Engineer: The site on DinB, a damage-inducible protein from Vibrio, mixes exposed leucines and aromatic rings with charges of both signs. How does a minibinder cover the greasy parts while accommodating the charges?

The target sequence is: MLELGEKQFSQLPENDATFFVRILNHTTVVDSLFISRMLGEPEKYSGDNIVETPSLSELRRTMNEHDSWLVDFTQSVSADELKRNVTFRFIDGGFGQLTVEEILLHLLTHGSNHRGMASRVLAENGLERPKDTFTRYLHETESNKKRRVSGT

The starting design is: QFSDYFSDGSRFSVALRILKQLLKKAKSSGGDPESIRRIRQAAAYVFQNSFDDANEDEVREFEELLAQL

Backbone model:
């Protein structure tokens, strides 16, 4: 997603380029808020995004730093720590409680959702968006593996 | 090709690695059905919504993960 976006980024109108970067940066802000809560550290952000729009280079660096941390943390974290409840306040003032494992899974699915939104910006400007590999995979295999397994 | 811009791999590769580690830990700690169900749901969501970045090797590795779930 980010690799393809960088190639086509210079072709976007300025407003759409800003939106593309900001939707992806939202994922990094959310990551940071949850990571701080898991570690018991002060939250860096007061909202679900920041006022400034980062460059693509800054965004890539932040995303890579968070990804590396999550991989290392997941590798080293104990099963008991994965079960630990984390209480946090959402930016809108609501409360939530998730286990460490649930937070990690949420970050993965949240990131996937916003990548889809960013991809839509490319399509709306007549630029080639990344192929939907999942749909192509299903068509090419001639079978739906989920349908062949009557349970998981 | 795609590694020219990112030396750390794709975001899909990162998600796949994390999911594999969580599954390994769940299985080695007694195979809690709730943990495995949550991992399965997240894997399905990531597969459905993030494969724009995935290459053939990553898709194959993900298929292997699904077979374990």
């Amino acid at each position: 997603m980010l690799e393809l976006g960088e190639k086509q980024f210079s072709q976007l109108p300025e407003n759409d380029a800003t939106f593309f970067v900001r939707i992806l940066n939202h994922t990094t802000v959310v990551d940071s808020l949850f990571i701080s809560r898991m570690l018991g550290e002060p939250e860096k952000y007061s909202g679900d995004n920041i006022v400034e729009t980062p460059s693509l280079s800054e965004l890539r660096r932040t995303m890579n730093e968070h990804d590396s941390w999550l991989v290392d943390f997941t590798q080293s974290v104990s099963a008991d720590e994965l079960k630990r409840n984390v209480t946090f306040r959402f930016i809108d003032g609501g409360f939530g409680q998730l286990t460490v494992e649930e937070i990690l899974l949420h970050l993965l699915t949240h990131g996937s959702n916003h990548r889809g939104m960013a991809s839509r910006v490319l399509a709306e400007n007549g630029l080639e968006r990344p192929k939907d590999t999942f749909t192509r995979y299903l068509h090419e295999t001639e079978s739906n593996k989920k349908r062949r397994v009557s349970g998981t | 090709q795609f590694s020219d811009y990112f030396s750390d791999g794709s975001r899909f590769s990162v998600a796949l690695r994390i999911l594999k580690q969580l599954l390994k830990k769940a299985k080695s700690s007694g195979g809690d059905p709730e943990s495995i169900r949550r991992i399965r749901q997240a894997a399905a969501y990531v597969f459905q919504n993030s494969f724009d970045d995935a290459n053939e090797d990553e898709v194959r590795e993900f298929e292997e993960l699904l077979a374990q779930l």

Analyst: It lays helices 1 and 2 along the target's Leu104, Leu105 and Leu108, while helix 3 reaches the target's Tyr137. All structures and binding changes here are computed, and none is confirmed by measurement.

Engineer: What does the F6L/I18F/V46R trial do?

Analyst: Predicted binding is much weaker. In helix 1, Ile18 touches the target's Leu70, Val71, Thr74 and Leu108, whereas Phe18 meets only Leu104. In helix 2, Arg46 brings positive charge near the target's Arg115. The binder moves, and its loop residue 6 leaves Arg60 for Phe20, Leu24 and Pro130. Bulk and repulsion may both contribute.

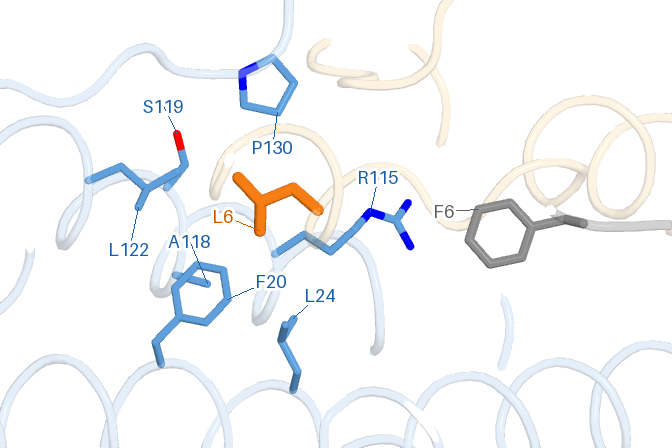
F6L near Phe20, Leu24 and Pro130, with the old binder overlaid on the new pose; old side chains are gray, new ones orange and target residues blue. Only one of the repeated predictions is pictured each time, with dashes for its possible hydrogen bonds; the discussion ignores those that don't recur across predictions.

Engineer: And F2Y/Q21N?

Analyst: Predicted affinity is about the same. In helix 1, the shorter amide of Asn21 keeps the target's Thr74 and Gln75 and adds hydrogen bonds to Thr74 and the Val71 backbone. Loop residue Tyr2 picks up the target's Glu3. These contacts bring no clear gain, so the starting design stays.

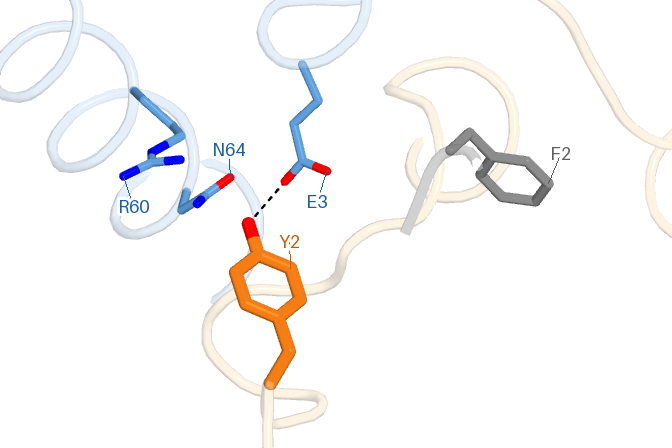
F2Y near the target's Glu3, Arg60 and Asn64, with the old binder overlaid on the new pose.

Engineer: What about S7D/R11D/Y45D?

Analyst: That is expected to be a stronger binder and becomes the working design. In helix 1, Arg11 pairs with the target's Asp67 but sits near Arg115; Asp11 reverses this, pairing with Arg115 while near Asp67. In helix 2, Asp45 retains only Thr109 of the tyrosine's partners, and the binder's Asn49 gains a hydrogen bond to Ser112. Loop residue 7 has no lasting partner. Pairing with Arg115 plausibly helps, but no mutation is isolated.

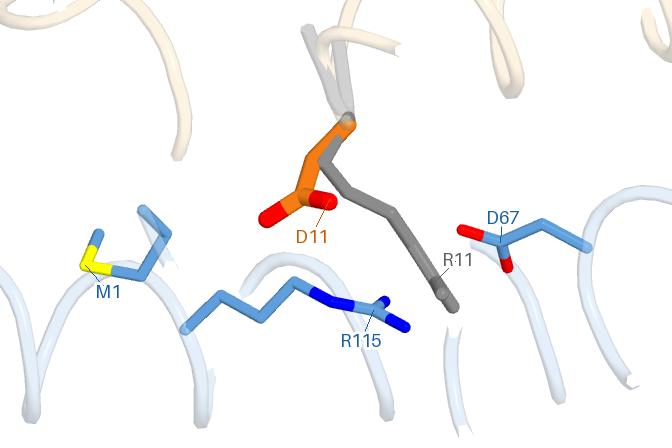
R11D near the target's Asp67 and Arg115, with the old binder overlaid on the new pose.

Engineer: How does D4K/Y5S/D45A fare?

Analyst: Computed binding goes down. Loop residues 4 and 5 hold no steady contact before or after, and Ala45 touches the target's Thr109 as Asp45 does. The binder's Asp53 loses its hydrogen bond to Ser119, but the contacts explain little.

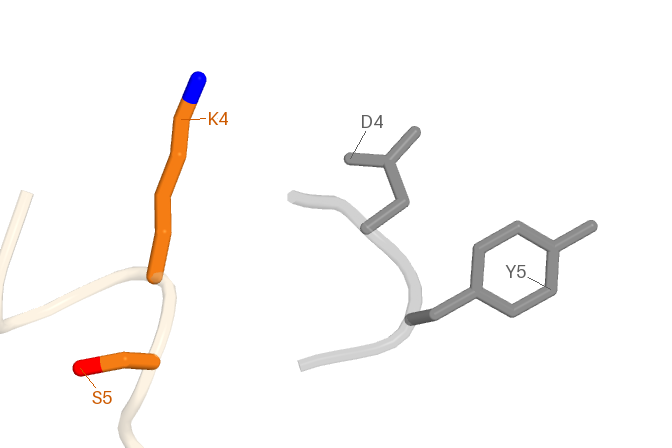
Y5S and D4K, with the old binder overlaid on the new pose and no target residue close enough to draw.

Engineer: What happens with A15L/E56S?

Analyst: It ranks lower. In helix 1, Ala15 only grazes the target's Leu108, while Leu15 rests against Leu108 and Ser112. The binder's Val46 loses Thr109 and Ser112, suggesting that leucine crowds it out. Residue 56, in helix 3, stays clear of the target.

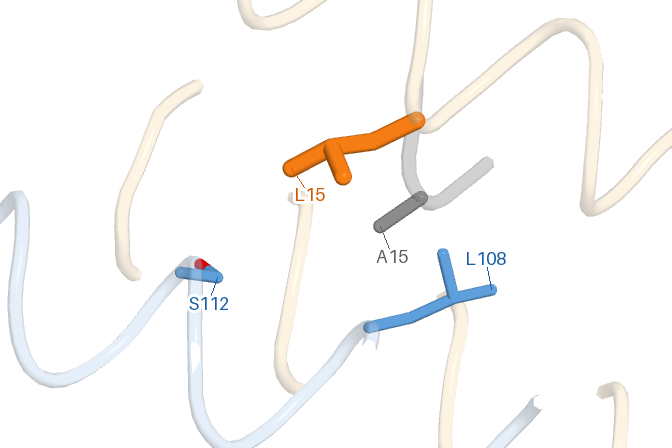
A15L beside the target's Leu108 and Ser112.

Engineer: And S3E/S13L?

Analyst: Predicted affinity is higher, and both mutations join the working design. Ser13 in helix 1 has no stable partner, but Leu13 lies against the target's Tyr137, a suitable nonpolar surface. As the binder resettles, its Phe12 reaches Phe134 and its Asp52 pairs with Arg129. Loop residue 3 makes no lasting contact either way, so leucine seems the likelier contributor.

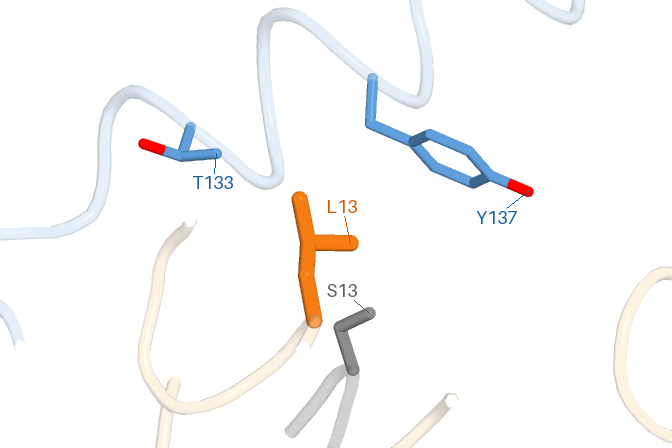
S13L beside the target's Thr133 and Tyr137.

Engineer: What does V46Q/F47M/D52E give?

Analyst: Predicted affinity is far lower. In helix 2, Val46 fits against the target's Leu108, Thr109 and Ser112, while polar Gln46 offers just a hydrogen bond to the Leu108 backbone. Met47 gives up the ring contact with Phe134. In the loop, Glu52 keeps the Arg129 salt bridge, so lost nonpolar packing is the more probable cause.

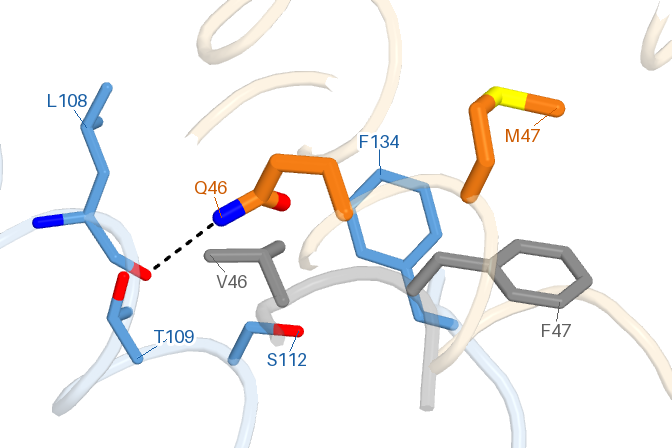
V46Q and F47M with the target's Leu108, Thr109, Ser112 and Phe134.

Engineer: How about I18S/S29Y/S50T?

Analyst: Computed binding is essentially unchanged, so the working design stays. Ser18 gives up the target's Leu70 but keeps Thr74 and Leu108 and hydrogen-bonds to the Val71 backbone. At the end of helix 1, Tyr29 meets Ala79 more fully than serine does, while residue 50 in helix 2 still just brushes Ser112. Gains may offset losses.

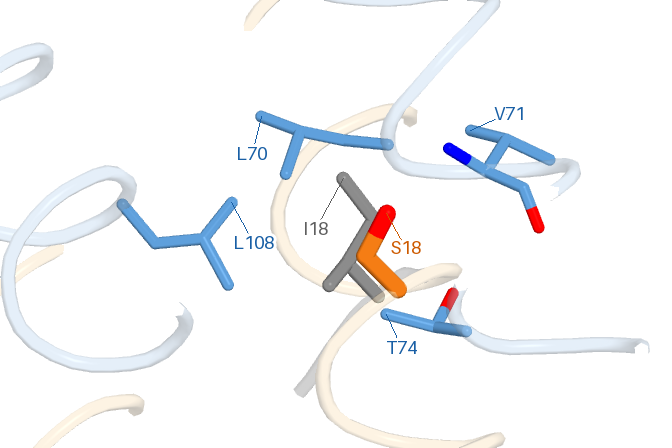
I18S among the target's Leu70, Val71, Thr74 and Leu108.

Engineer: And A15M/Q21E/F62L?

Analyst: This is expected to be a weaker binder. Glu21 lacks glutamine's donor group and loses the hydrogen bonds to the target's Thr74 and Gln75 backbone. In helix 3, Leu62 drops the phenylalanine's contact with Phe134. Met15 reaches Leu108 and Ser112, as Leu15 does. Any of these could be responsible.

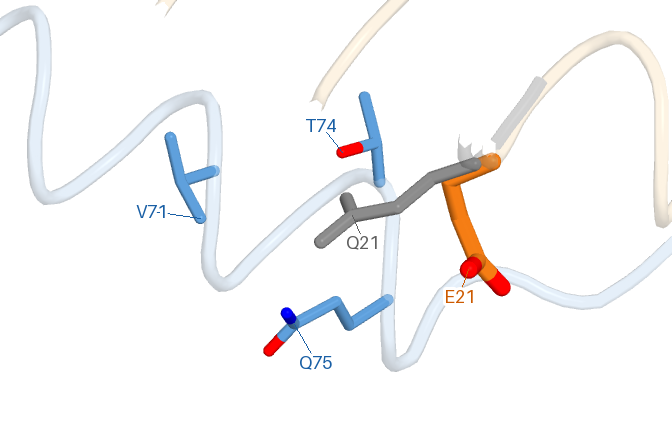
Q21E beside the target's Val71, Thr74 and Gln75.

Engineer: What comes of R17Q/L22K/D45R?

Analyst: It ranks far lower, and no reliable bound arrangement emerges, so the new contacts are unknown. In the working design, helix 1 sets Arg17 against the target's Val71 and Leu22 against Thr74, Leu82 and Leu104, while Asp45 skims Thr109 and Ser112. A charged lysine in that greasy patch is one plausible culprit.

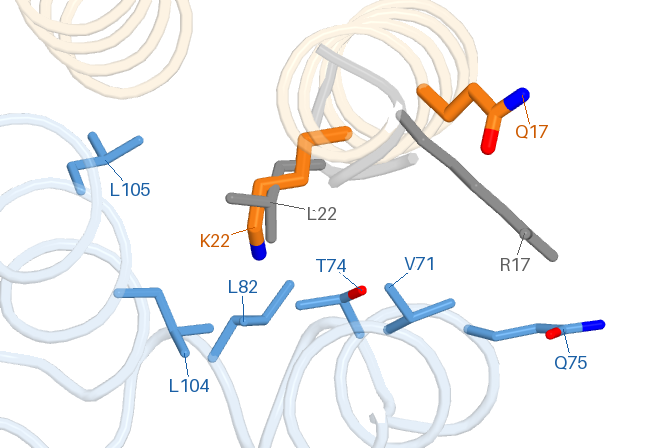
L22K and R17Q overlaid on the earlier design's pose, near the target's Val71, Thr74, Leu82 and Leu104.

Engineer: What about E3K/V14I/E58H?

Analyst: Predicted binding is weaker. In helix 1, Ile14 touches the target's Asp67 just as valine does. Lys3 finds no partner, and His58 in helix 3 adds only a glancing contact with Phe134. The binder's Glu61 slips off Leu138, but no clear cause stands out.

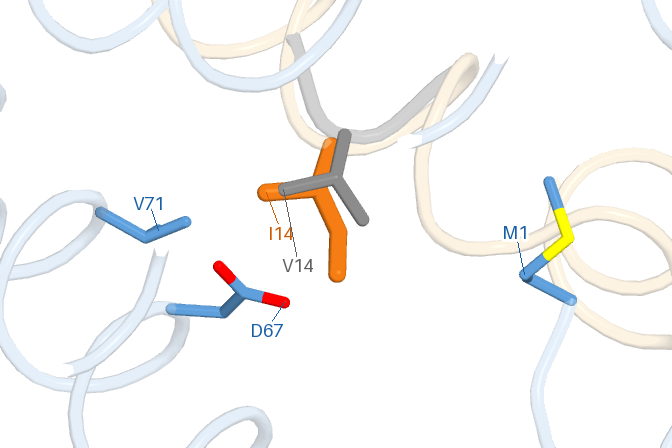
V14I near the target's Met1, Asp67 and Val71.

Engineer: And F6L/D7S/S29D?

Analyst: It ranks about level and is not carried forward. Loop residues 6 and 7 have little contact before or after. Asp29 meets the target's Ala79 and forms a salt bridge with Lys83, which may be too exposed to water to add much.

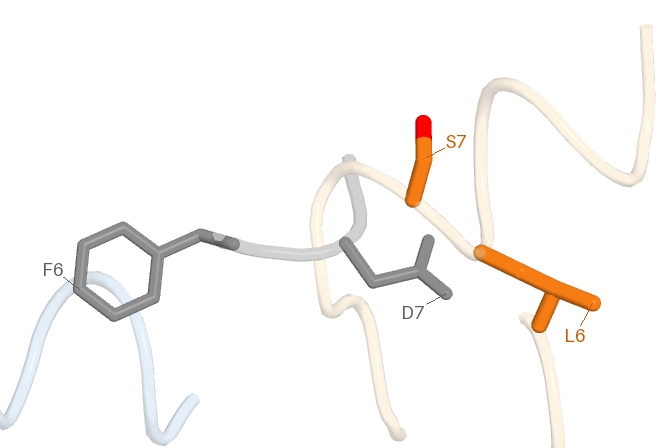
F6L and D7S, with the old binder overlaid on the new pose and no target residue close enough to draw.

Engineer: How does E3W/A42V/N49A compare?

Analyst: Computed binding goes down. In helix 2, Ala49 still touches the target's Ser112 but loses asparagine's hydrogen bond to it and the contact with Asn113. Val42 meets Leu105 as alanine does, and Trp3 finds no partner. The missing amide may matter, though the binder's Val46 also loses Thr109.

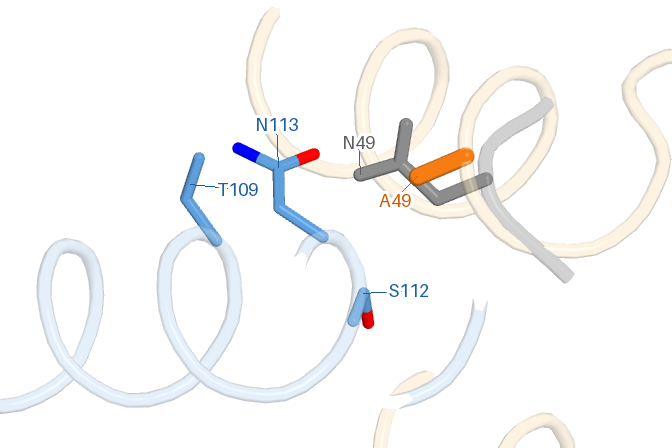
N49A beside the target's Thr109, Ser112 and Asn113.

Engineer: What does L13T/F47L do?

Analyst: Predicted affinity is lower. The smaller, more polar Thr13 loses the target's Tyr137, and Leu47 loses Phe134, as does the binder's Phe12. Neither methionine nor leucine at position 47 holds that contact, suggesting that a ring suits it better.

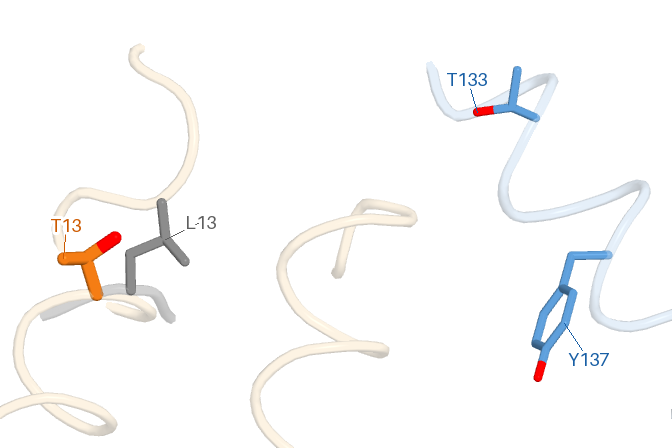
L13T near the target's Thr133 and Tyr137.

Engineer: And F2Y/Y5L?

Analyst: Predicted binding holds steady, and the working design stays. Tyr2 gains a hydrogen bond to the target's Asn144, and residue 5 trades a faint contact with Arg60 for one with Glu140. Position 2 changes partners between trials, so this loop probably provides little anchoring.

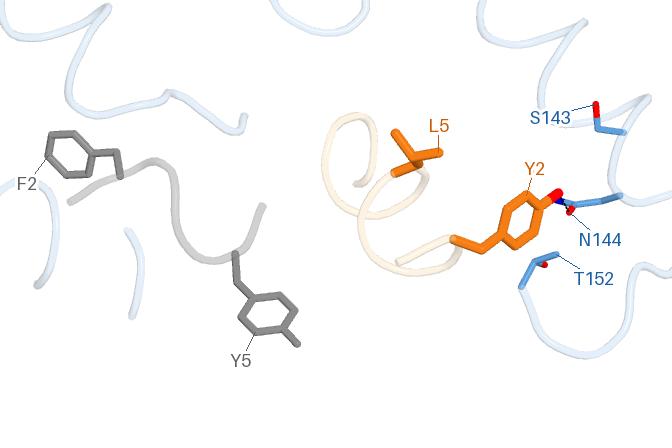
Y5L and F2Y near the target's Ser143, Asn144 and Thr152, with the old binder overlaid on the new pose.

Engineer: What about I18M/K25E?

Analyst: The variant ranks lower. Met18 keeps isoleucine's partners. Further along helix 1, Lys25 hydrogen-bonds to the backbone of the target's Gln75 and Val77, whereas Glu25 turns to the Ala79 backbone, and the binder's Gln21 loses its hydrogen bonds. Glutamate cannot donate to backbone carbonyls as lysine can, which may explain the drop.

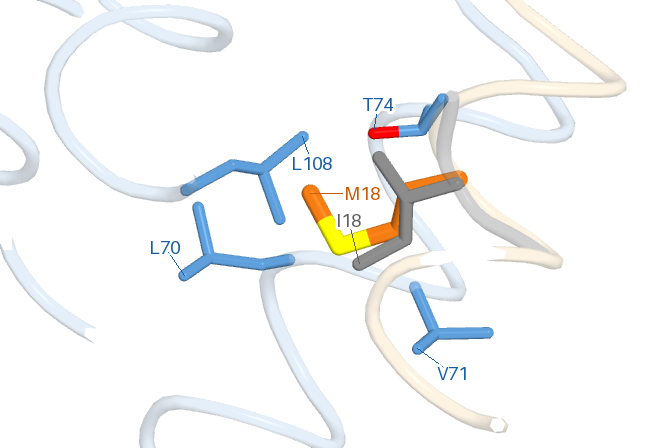
I18M among the target's Leu70, Val71, Thr74 and Leu108.

Engineer: Which design is best overall?

Analyst: The one carrying S3E/S7D/R11D/S13L/Y45D. It is expected to be a stronger binder than the start, and its interface is modelled with confidence.

Its sequence is: QFEDYFDDGSDFLVALRILKQLLKKAKSSGGDPESIRRIRQAAADVFQNSFDDANEDEVREFEELLAQL

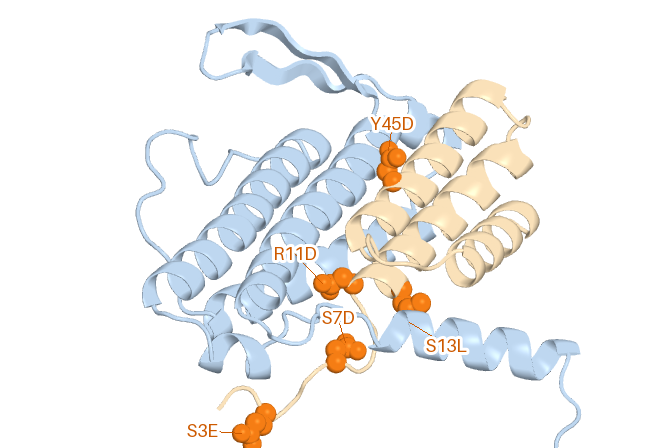
The whole final complex, with the target pale blue, the binder pale orange and side chains that differ from the start as orange spheres.

Engineer: So what does this target want from a binder?

Analyst: The predictions favor nonpolar cover for the target's leucines, from the binder's Ile18, Leu19, Leu22, Ile39 and Val46, although position 18 tolerates serine alongside other changes. They favor Leu13 against the target's Tyr137, and rings at binder positions 12, 47 and 62 around Phe134.

Among polar contacts, they favor hydrogen-bond donors at binder positions 21 and 25 for the target's Thr74 to Val77, Asn49 for Ser112, and acids at 11, 52 and 53 for Arg115, Arg129 and Lys131.

They disfavor designs with bulk at binder position 15, a ring at 18, lysine at 22, glutamate at 21 or 25, or long polar side chains at 46. Since the mutations come in groups, each of these preferences remains an inference.